# A helical minibinder against a bacterial mobilisation domain protein

The target was a bacterial mobilisation domain-containing protein from Pseudonocardiaceae, possibly a single domain of it. Its site was a long, mostly helical surface that included a short loop and mixed hydrophobic side chains with charged ones.

Target sequence: MRYTDAEWADLCKVAAAEGMKPGAWAQQAAYEAAVRKLRGESSFGDDQVRELVVELREGRRVLANVGGSLNQVAKVANSTGQVPSVAAIGTMLRVVDRAVRSYSALAARVWSELRR

The starting design was a 94-residue minibinder that met the site with its first and third helices.

Starting sequence: DKYEKAVIELIADALIDELRIYARLIRLLAKHDPKKGKKLRKILRKGRKKIVKKLRKARKNNDVEKFKEAEKDAEDLAEELLDAFEELAEEEKD

This is the structural model for those sequences.
Amino acid sequence: MRYTDAEWADLCKVAAAEGMKPGAWAQQAAYEAAVRKLRGESSFGDDQVRELVVELREGRRVLANVGGSLNQVAKVANSTGQVPSVAAIGTMLRVVDRAVRSYSALAARVWSELRR
Amino acid sequence: DKYEKAVIELIADALIDELRIYARLIRLLAKHDPKKGKKLRKILRKGRKKIVKKLRKARKNNDVEKFKEAEKDAEDLAEELLDAFEELAEEEKD
């Protein structure tokens, strides 16, 4: 592979910042890019944080689904007078409490990882 | 750094959604027992004020510890509401 003089100067700058010769840096970078493409992975640190953000969004989706269901129940109750029983409301409270506890545990994990 | 701000916003949004869910449940309960509904609404309103105040400070300062305090307050509020609701359910059996 041939580099222009400008391309070579840029490689030297980047490699020097990492304490490497430019040829060695380029070879390592190509290998790492190939590995990421074959595995579908991003760089190591970004993958960990990205997975945590995905988990947070999934947990919030569970809470939003519960809220959406309760919004529909409240809408029916307001328009028809058909109100869920006290027992059914209790079941809904317990489901929300469990979802909130799960989300709080996930949030604690996220904060712990962000502080590393 | 960019992930920290996104996480703060996700957590804050989730806590606000949680408070809305509890408000909806209390409104349904009030149709069965308006006095107990009113009592639970006061509990929710006081807890919500604490939580929202802490969330605003945490967003402004990117303060992880303040977000953790708000999350603990939300957990305590949930327990308080659940305990109060279970008292109401026991009275219905009578």
């Amino acid at each position: 592979m041939r580099y222009t003089d400008a391309e070579w100067a840029d490689l030297c700058k980047v490699a020097a910042a990492e304490g490497m010769k430019p040829g060695a840096w380029a070879q390592q970078a190509a290998y790492e890019a190939a590995v990421r493409k074959l595995r579908g992975e991003s760089s190591f640190g970004d993958d960990q944080v990205r997975e945590l953000v995905v988990e947070l969004r999934e947990g919030r989706r569970v809470l939003a689904n519960v809220g959406g269901s309760l919004n529909q129940v409240a809408k029916v109750a307001n328009s028809t007078g058909q109100v869920p029983s006290v027992a059914a409301i209790g079941t809904m409270l317990r489901v929300v409490d469990r979802a909130v506890r799960s989300y709080s545990a996930l949030a604690a994990r996220v904060w712990s990882e962000l502080r590393r | 750094d960019k992930y920290e701000k996104a996480v703060i916003e996700l957590i804050a949004d989730a806590l606000i959604d949680e408070l809305r869910i509890y408000a909806r449940l209390i409104r349904l309960l009030a149709k069965h027992d308006p006095k107990k509904g009113k009592k639970l609404r006061k509990i929710l309103r006081k807890g919500r004020k604490k939580i929202v105040k802490k969330l605003r400070k945490a967003r402004k300062n990117n303060d992880v510890e303040k977000f953790k305090e708000a999350e603990k307050d939300a957990e305590d509020l949930a327990e308080e509401l659940l305990d109060a609701f279970e008292e109401l359910a026991e009275e219905e059996k009578d």

Every structure and every effect on binding described here came from computation, not experiment.

## 1. Binder position 10

The first mutant had arginine in place of Leu10, a first-helix residue that lay against target Arg57. Scoring placed its predicted binding below that of the starting design, which remained the running best. The mutant could not be positioned reliably on the target. Repulsion between the new arginine and target Arg57 was a plausible cause.

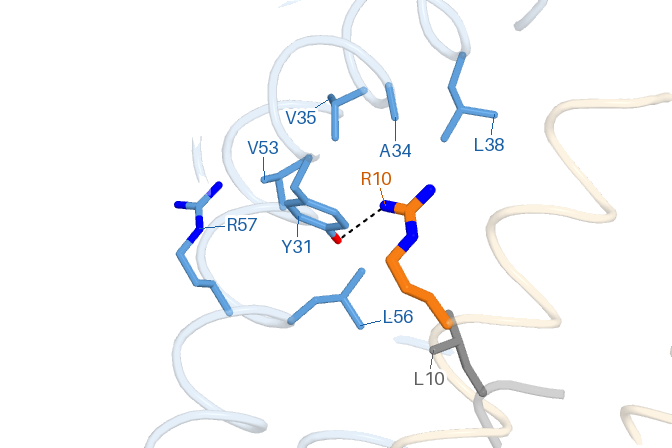
Arginine (orange) in place of binder Leu10 (gray), with target residues including Val53, Leu56 and Arg57 in blue. Dashes in these pictures mark polar contacts in a single prediction; some don't hold up in repeat predictions, and the text doesn't count them.

## 2. Binder position 25

Lysine was put in place of Leu25, which nestled among target Leu70, Met92 and Leu93. The binder was now predicted to bind less readily, and leucine stayed. No dependable model of the complex emerged, but burying a charge in this hydrophobic patch would probably be costly.

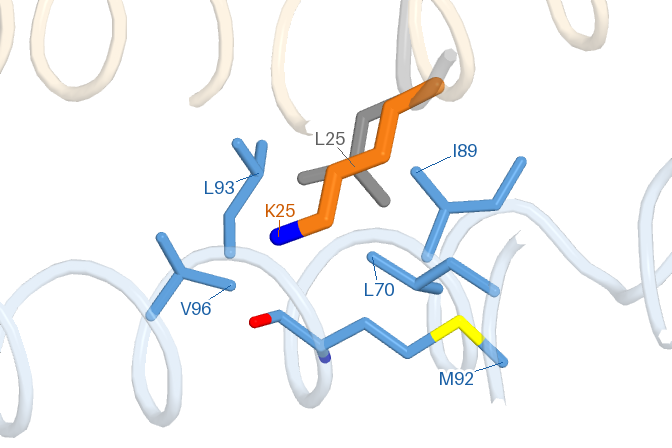
Lysine in place of binder Leu25, overlaid on the earlier pose, with target Leu70, Met92 and Leu93.

## 3. Binder position 86

This mutant carried tyrosine in place of Glu86, a third-helix residue salt-bridged to target Arg94. The change rendered the binder more potent in predicted binding, making it the running best. The tyrosine lay against target Arg94 and hydrogen-bonded to it and to the backbone of target Gly90, while binder Arg24 gained packing against target Asn71. The ring probably added buried surface while its hydroxyl preserved polar bonding.

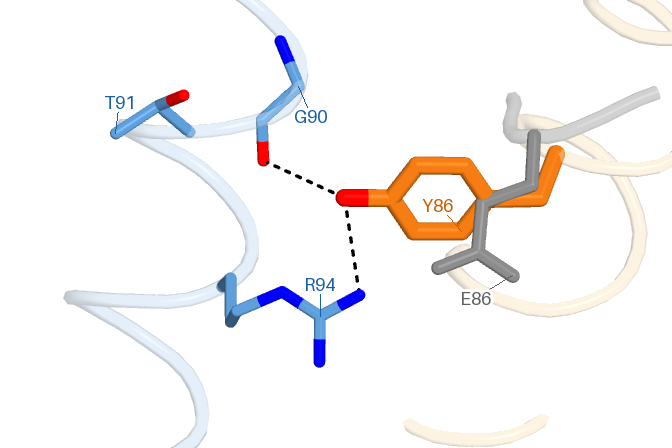
Tyrosine in place of binder Glu86, with target Gly90, Thr91 and Arg94.

## 4. Binder positions 25 and 79

Alanine in place of Leu25 came together with aspartate in place of Glu79. The leucine had touched target Leu70, Ile89, Met92 and Leu93, and the glutamate had paired with target Arg101. Predicted binding fell far below the running best, and neither change was kept. The bound arrangement was uncertain. The shorter side chains may have left a hydrophobic gap, weakened the salt bridge, or both.

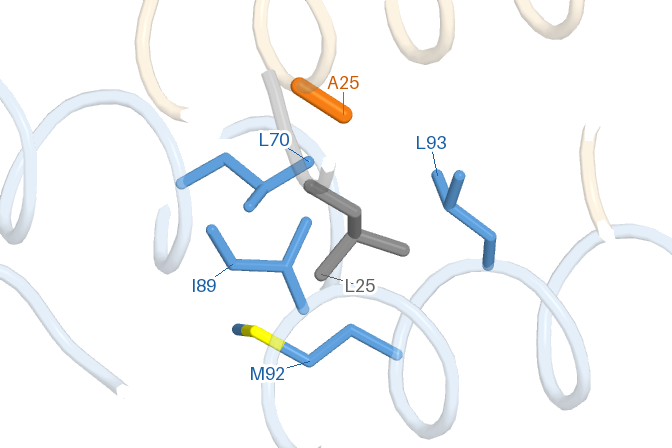
Alanine in place of binder Leu25, with target Leu70, Ile89, Met92 and Leu93.

## 5. Binder position 28

Isoleucine was put in place of Leu28, which contacted target Val73, Ala74, Pro84 and Ile89. The binder was now expected to bind far less readily, and the change was dropped. Isoleucine branches closer to the backbone than leucine, but without a trustworthy pose no contact could explain the loss.

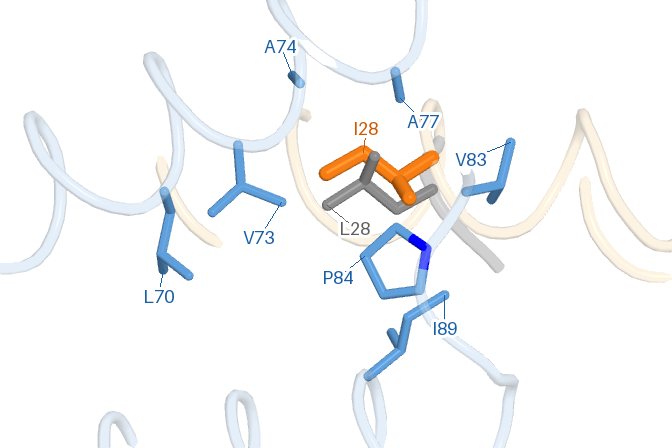
Isoleucine in place of binder Leu28, with target Val73, Ala74, Pro84 and Ile89.

## 6. Binder positions 10 and 31

This mutant combined glutamate in place of Leu10 with phenylalanine in place of Lys31. The leucine had touched target Arg57 and made a backbone hydrogen bond to target Tyr103. The lysine had met target Ala77 and Val83 and hydrogen-bonded to target Asn78.

The pair rendered the binder more potent in the prediction, and both changes joined Tyr86 in the running best. The glutamate lay along target Leu56 and Arg57, salt-bridging the latter, while the phenylalanine covered target Ala77, Asn78 and Val83. Elsewhere, binder Phe67 reached target Trp111, and binder Leu28 lost target Ile89. Charge pairing and aromatic packing could each have helped, and this mutant alone did not separate them.

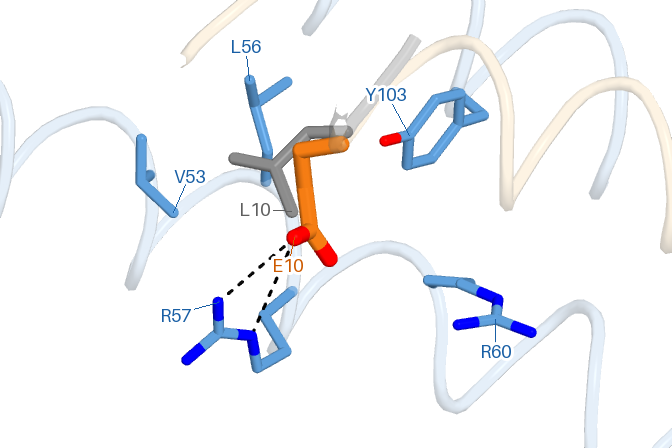
Glutamate in place of binder Leu10, the old binder overlaid on the new pose, with target Leu56, Arg57 and Arg60.

## 7. Binder position 5

Phenylalanine was put in place of Lys5, which had no lasting contact with the target. Scoring placed predicted binding about level with the running best, and lysine stayed. The ring found no stable partner either, suggesting that the position lay outside the working interface.

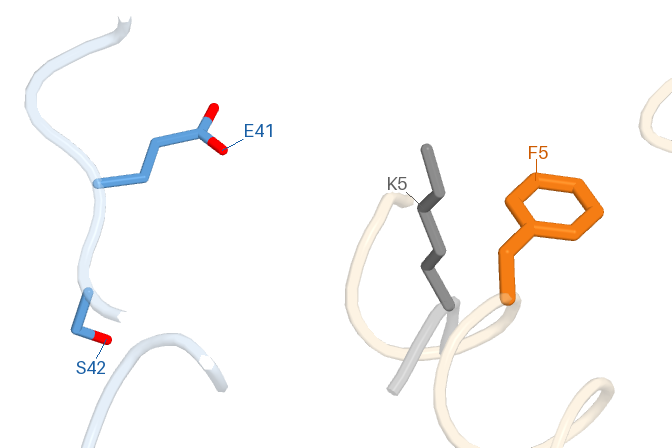
Phenylalanine in place of binder Lys5, with target Glu41 and Ser42.

## 8. Binder position 10

Leucine was restored in place of Glu10, the salt-bridge partner of target Arg57. The binder was now predicted to bind far less readily, so glutamate was retained. Leucine still touched that arginine but lost the ion pair and the contact with target Leu56, and binder Tyr3 parted from target Asp46. Because binder Phe31 remained, this mutant isolated the value of the glutamate. Together with the earlier arginine, it pointed to a preference for negative charge here.

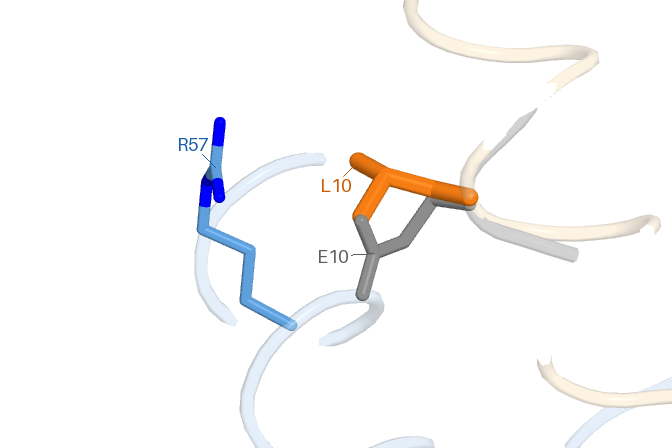
Leucine in place of binder Glu10, the old binder overlaid on the new pose, with target Arg57.

## 9. Binder positions 5 and 21

Isoleucine in place of Lys5 accompanied leucine in place of Ile21. The lysine had no regular partner, whereas Ile21 touched target Leu63, Val66, Gly67, Leu70 and Val96. The changes left predicted potency about the same and were not adopted. Binder Ile5 stayed unengaged, and binder Leu21 lost target Leu63 and Gly67. New contacts nearby, including binder Leu25 with target Met92, may have compensated.

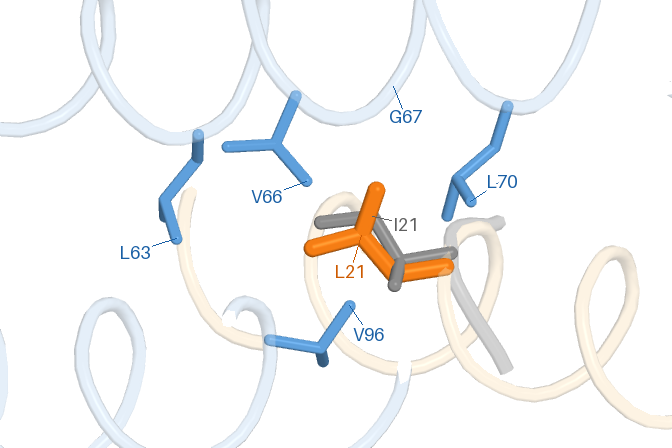
Leucine in place of binder Ile21, with target Leu63, Val66, Gly67, Leu70 and Val96.

## 10. Binder position 49

Asparagine was put in place of Lys49, a second-helix residue without a persistent target contact. Computed binding stood roughly level with the running best, which was unchanged. Asparagine did not engage the target either, so the lost charge probably mattered little.

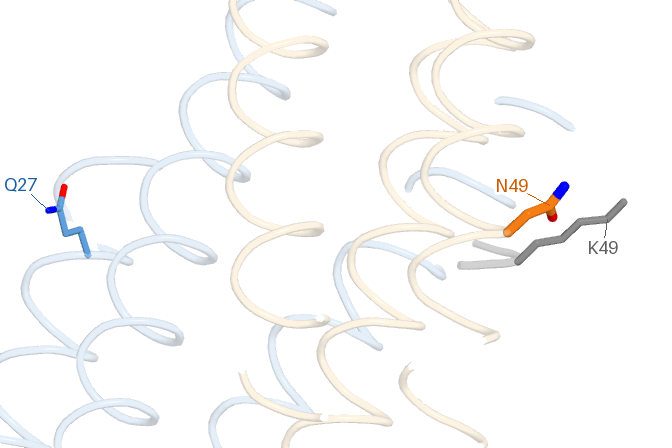
Asparagine in place of binder Lys49, with target Gln27.

## 11. Binder position 4

This mutant had valine in place of Glu4, which only grazed target Trp111 and Leu114. It was expected to bind much as before and was set aside. Valine merely brushed the tryptophan, apparently too lightly for its hydrophobic character to count.

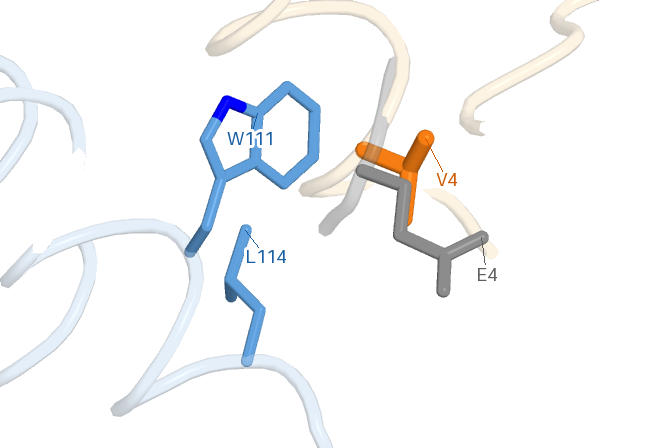
Valine in place of binder Glu4, with target Trp111 and Leu114.

## 12. Binder position 52

Isoleucine was put in place of Val52, on the second helix and without a consistent target partner. The change rendered the binder neither clearly more nor less potent in the prediction, and valine stayed. A few contacts shifted elsewhere, but the slightly larger side chain still gained no hold on the target.

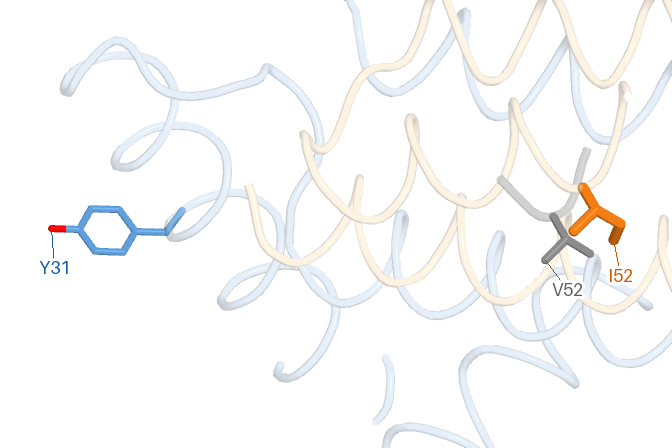
Isoleucine in place of binder Val52, with target Tyr31.

## 13. Binder position 28

Isoleucine in place of Leu28 was tried again, now in a binder carrying Glu10 and Phe31. Here the leucine touched target Val73, Ala74 and Pro84. Scoring placed predicted binding above the running best, and the change was carried forward.

Isoleucine kept those partners and added target Leu70 and Ile89. Farther away, binder Tyr22 met target Val100, and binder Glu75 hydrogen-bonded to target Ser104. Since the same change had fared very poorly in mutant 5, its value appeared to depend on its surroundings. The intervening changes may have seated the helix in a way that suited the new branching.

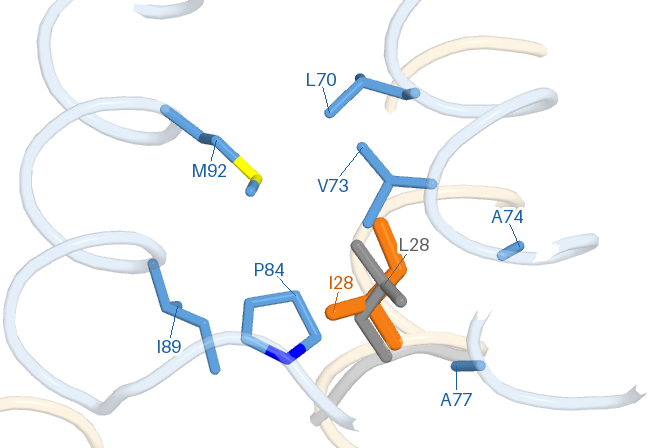
Isoleucine in place of binder Leu28, with target Leu70, Val73, Ala74, Pro84 and Ile89.

## 14. Binder positions 18 and 22

Glutamine in place of Glu18 was paired with valine in place of Tyr22. Both original residues touched target Val100, and the glutamate also met target Leu63. The binder was now predicted to bind less readily, and both changes were discarded. Glutamine kept the glutamate's contacts, but valine had no firm partner, and binder Ile21 lost target Val66. Removal of the ring seemed the likelier cause, although neither change was tested alone.

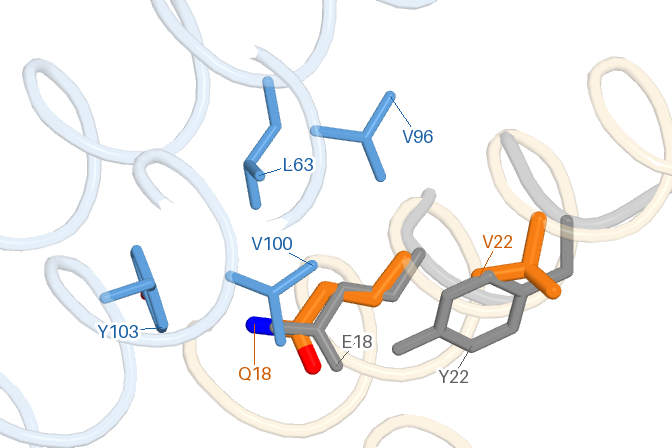
Glutamine and valine in place of binder Glu18 and Tyr22, with target Leu63, Val96, Val100 and Tyr103.

## 15. Binder position 71

Valine was put in place of Glu71, which hydrogen-bonded from the third helix to target Trp111. This rendered the binder less potent in modelled binding, so glutamate stayed. Valine made no sustained contact, and binder Lys68 also came away from the tryptophan. A short nonpolar side chain cannot accept a hydrogen bond from the indole NH, which probably contributed to the loss.

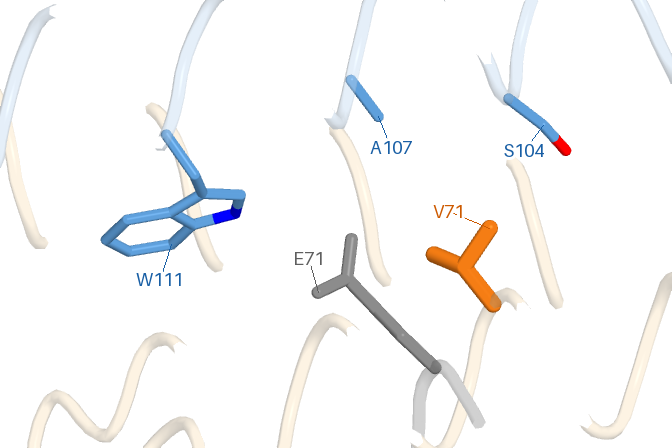
Valine in place of binder Glu71, with target Ser104, Ala107 and Trp111.

## 16. Binder position 86

Glutamate was restored in place of Tyr86, which by now rested on target Leu93 and Asp97 and hydrogen-bonded to the latter. Scoring placed predicted binding far below the running best, and tyrosine was retained. The glutamate found no steady partner, not even its former one, target Arg94, and binder Glu18, Tyr22 and His32 each lost a hydrophobic contact. Tyrosine had now been favored with different sets of neighbors, suggesting that its size and versatility mattered more than any one hydrogen bond.

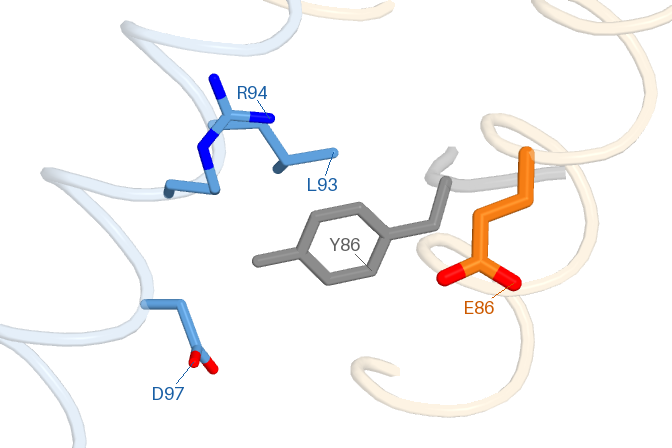
Glutamate in place of binder Tyr86, with target Leu93, Arg94 and Asp97.

## 17. Binder positions 89 and 92

Valine in place of Ala89 came with leucine in place of Glu92. The alanine had no stable target contact, and the glutamate lay against target Val86. The binder was now predicted to bind more readily and became the running best. The valine lightly brushed target Val86, Ile89, Gly90 and Leu93, and the leucine rested on target Val86, although binder His32 lost target Ile89. A more hydrophobic helix end probably suited this nonpolar patch, but neither change could be credited alone.

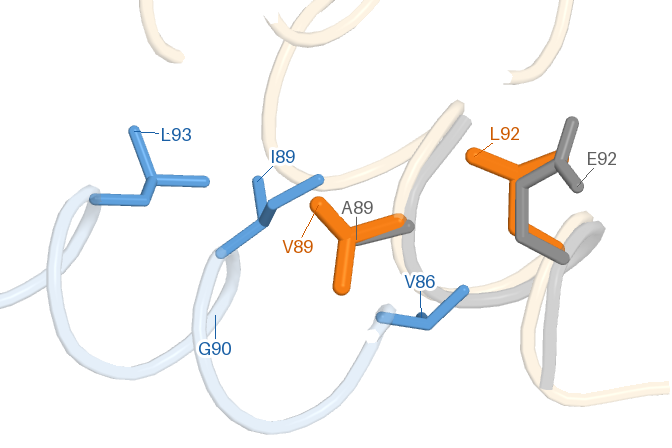
Valine and leucine in place of binder Ala89 and Glu92, with target Val86, Ile89, Gly90 and Leu93.

## The resulting design

Mutant 17 was the overall best, with a confidently modelled interface and far better predicted binding than the start. The changes it retained were Glu10, Ile28, Phe31, Tyr86, Val89 and Leu92.

Final sequence: DKYEKAVIEEIADALIDELRIYARLIRILAFHDPKKGKKLRKILRKGRKKIVKKLRKARKNNDVEKFKEAEKDAEDLAEELLDAFYELVEELKD

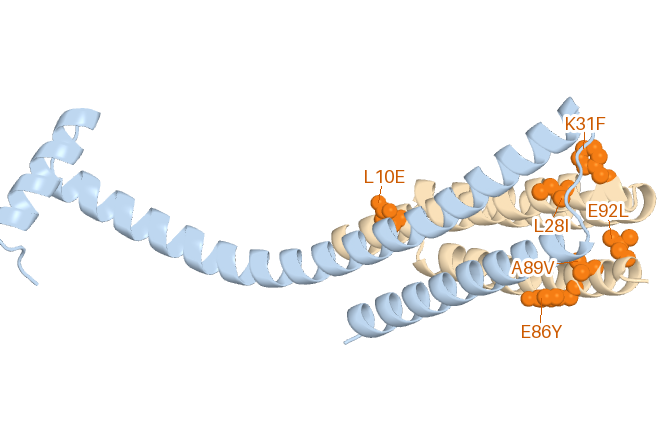
The whole final complex, with the target pale blue, the binder pale orange and side chains that differ from the start as orange spheres.

## What the predictions favored

The binder's first helix carried most of the modelled interface. Its Val7, Ile8 and Ile11 gathered around target Trp111, while its Ile21, Leu25, Ile28 and Phe31 followed a largely hydrophobic track toward the target's loop. The clearest preferences were for glutamate at binder position 10, which finally salt-bridged target Arg57 and Arg60, and for tyrosine at binder position 86, offering both a ring and a hydroxyl. The predictions also favored a hydrogen-bond acceptor at binder position 71 and, taken together, hydrophobic side chains at 89 and 92. Isoleucine at 28 was favored only in the binder already carrying Glu10 and Phe31.

Changes at binder positions 4, 5, 49 and 52 offered little. The predictions argued against arginine or leucine at binder position 10, lysine at 25, valine at 71 and glutamate at 86. They also disfavored shortening residues 25 and 79 together, and giving up the charge at 18 along with the ring at 22.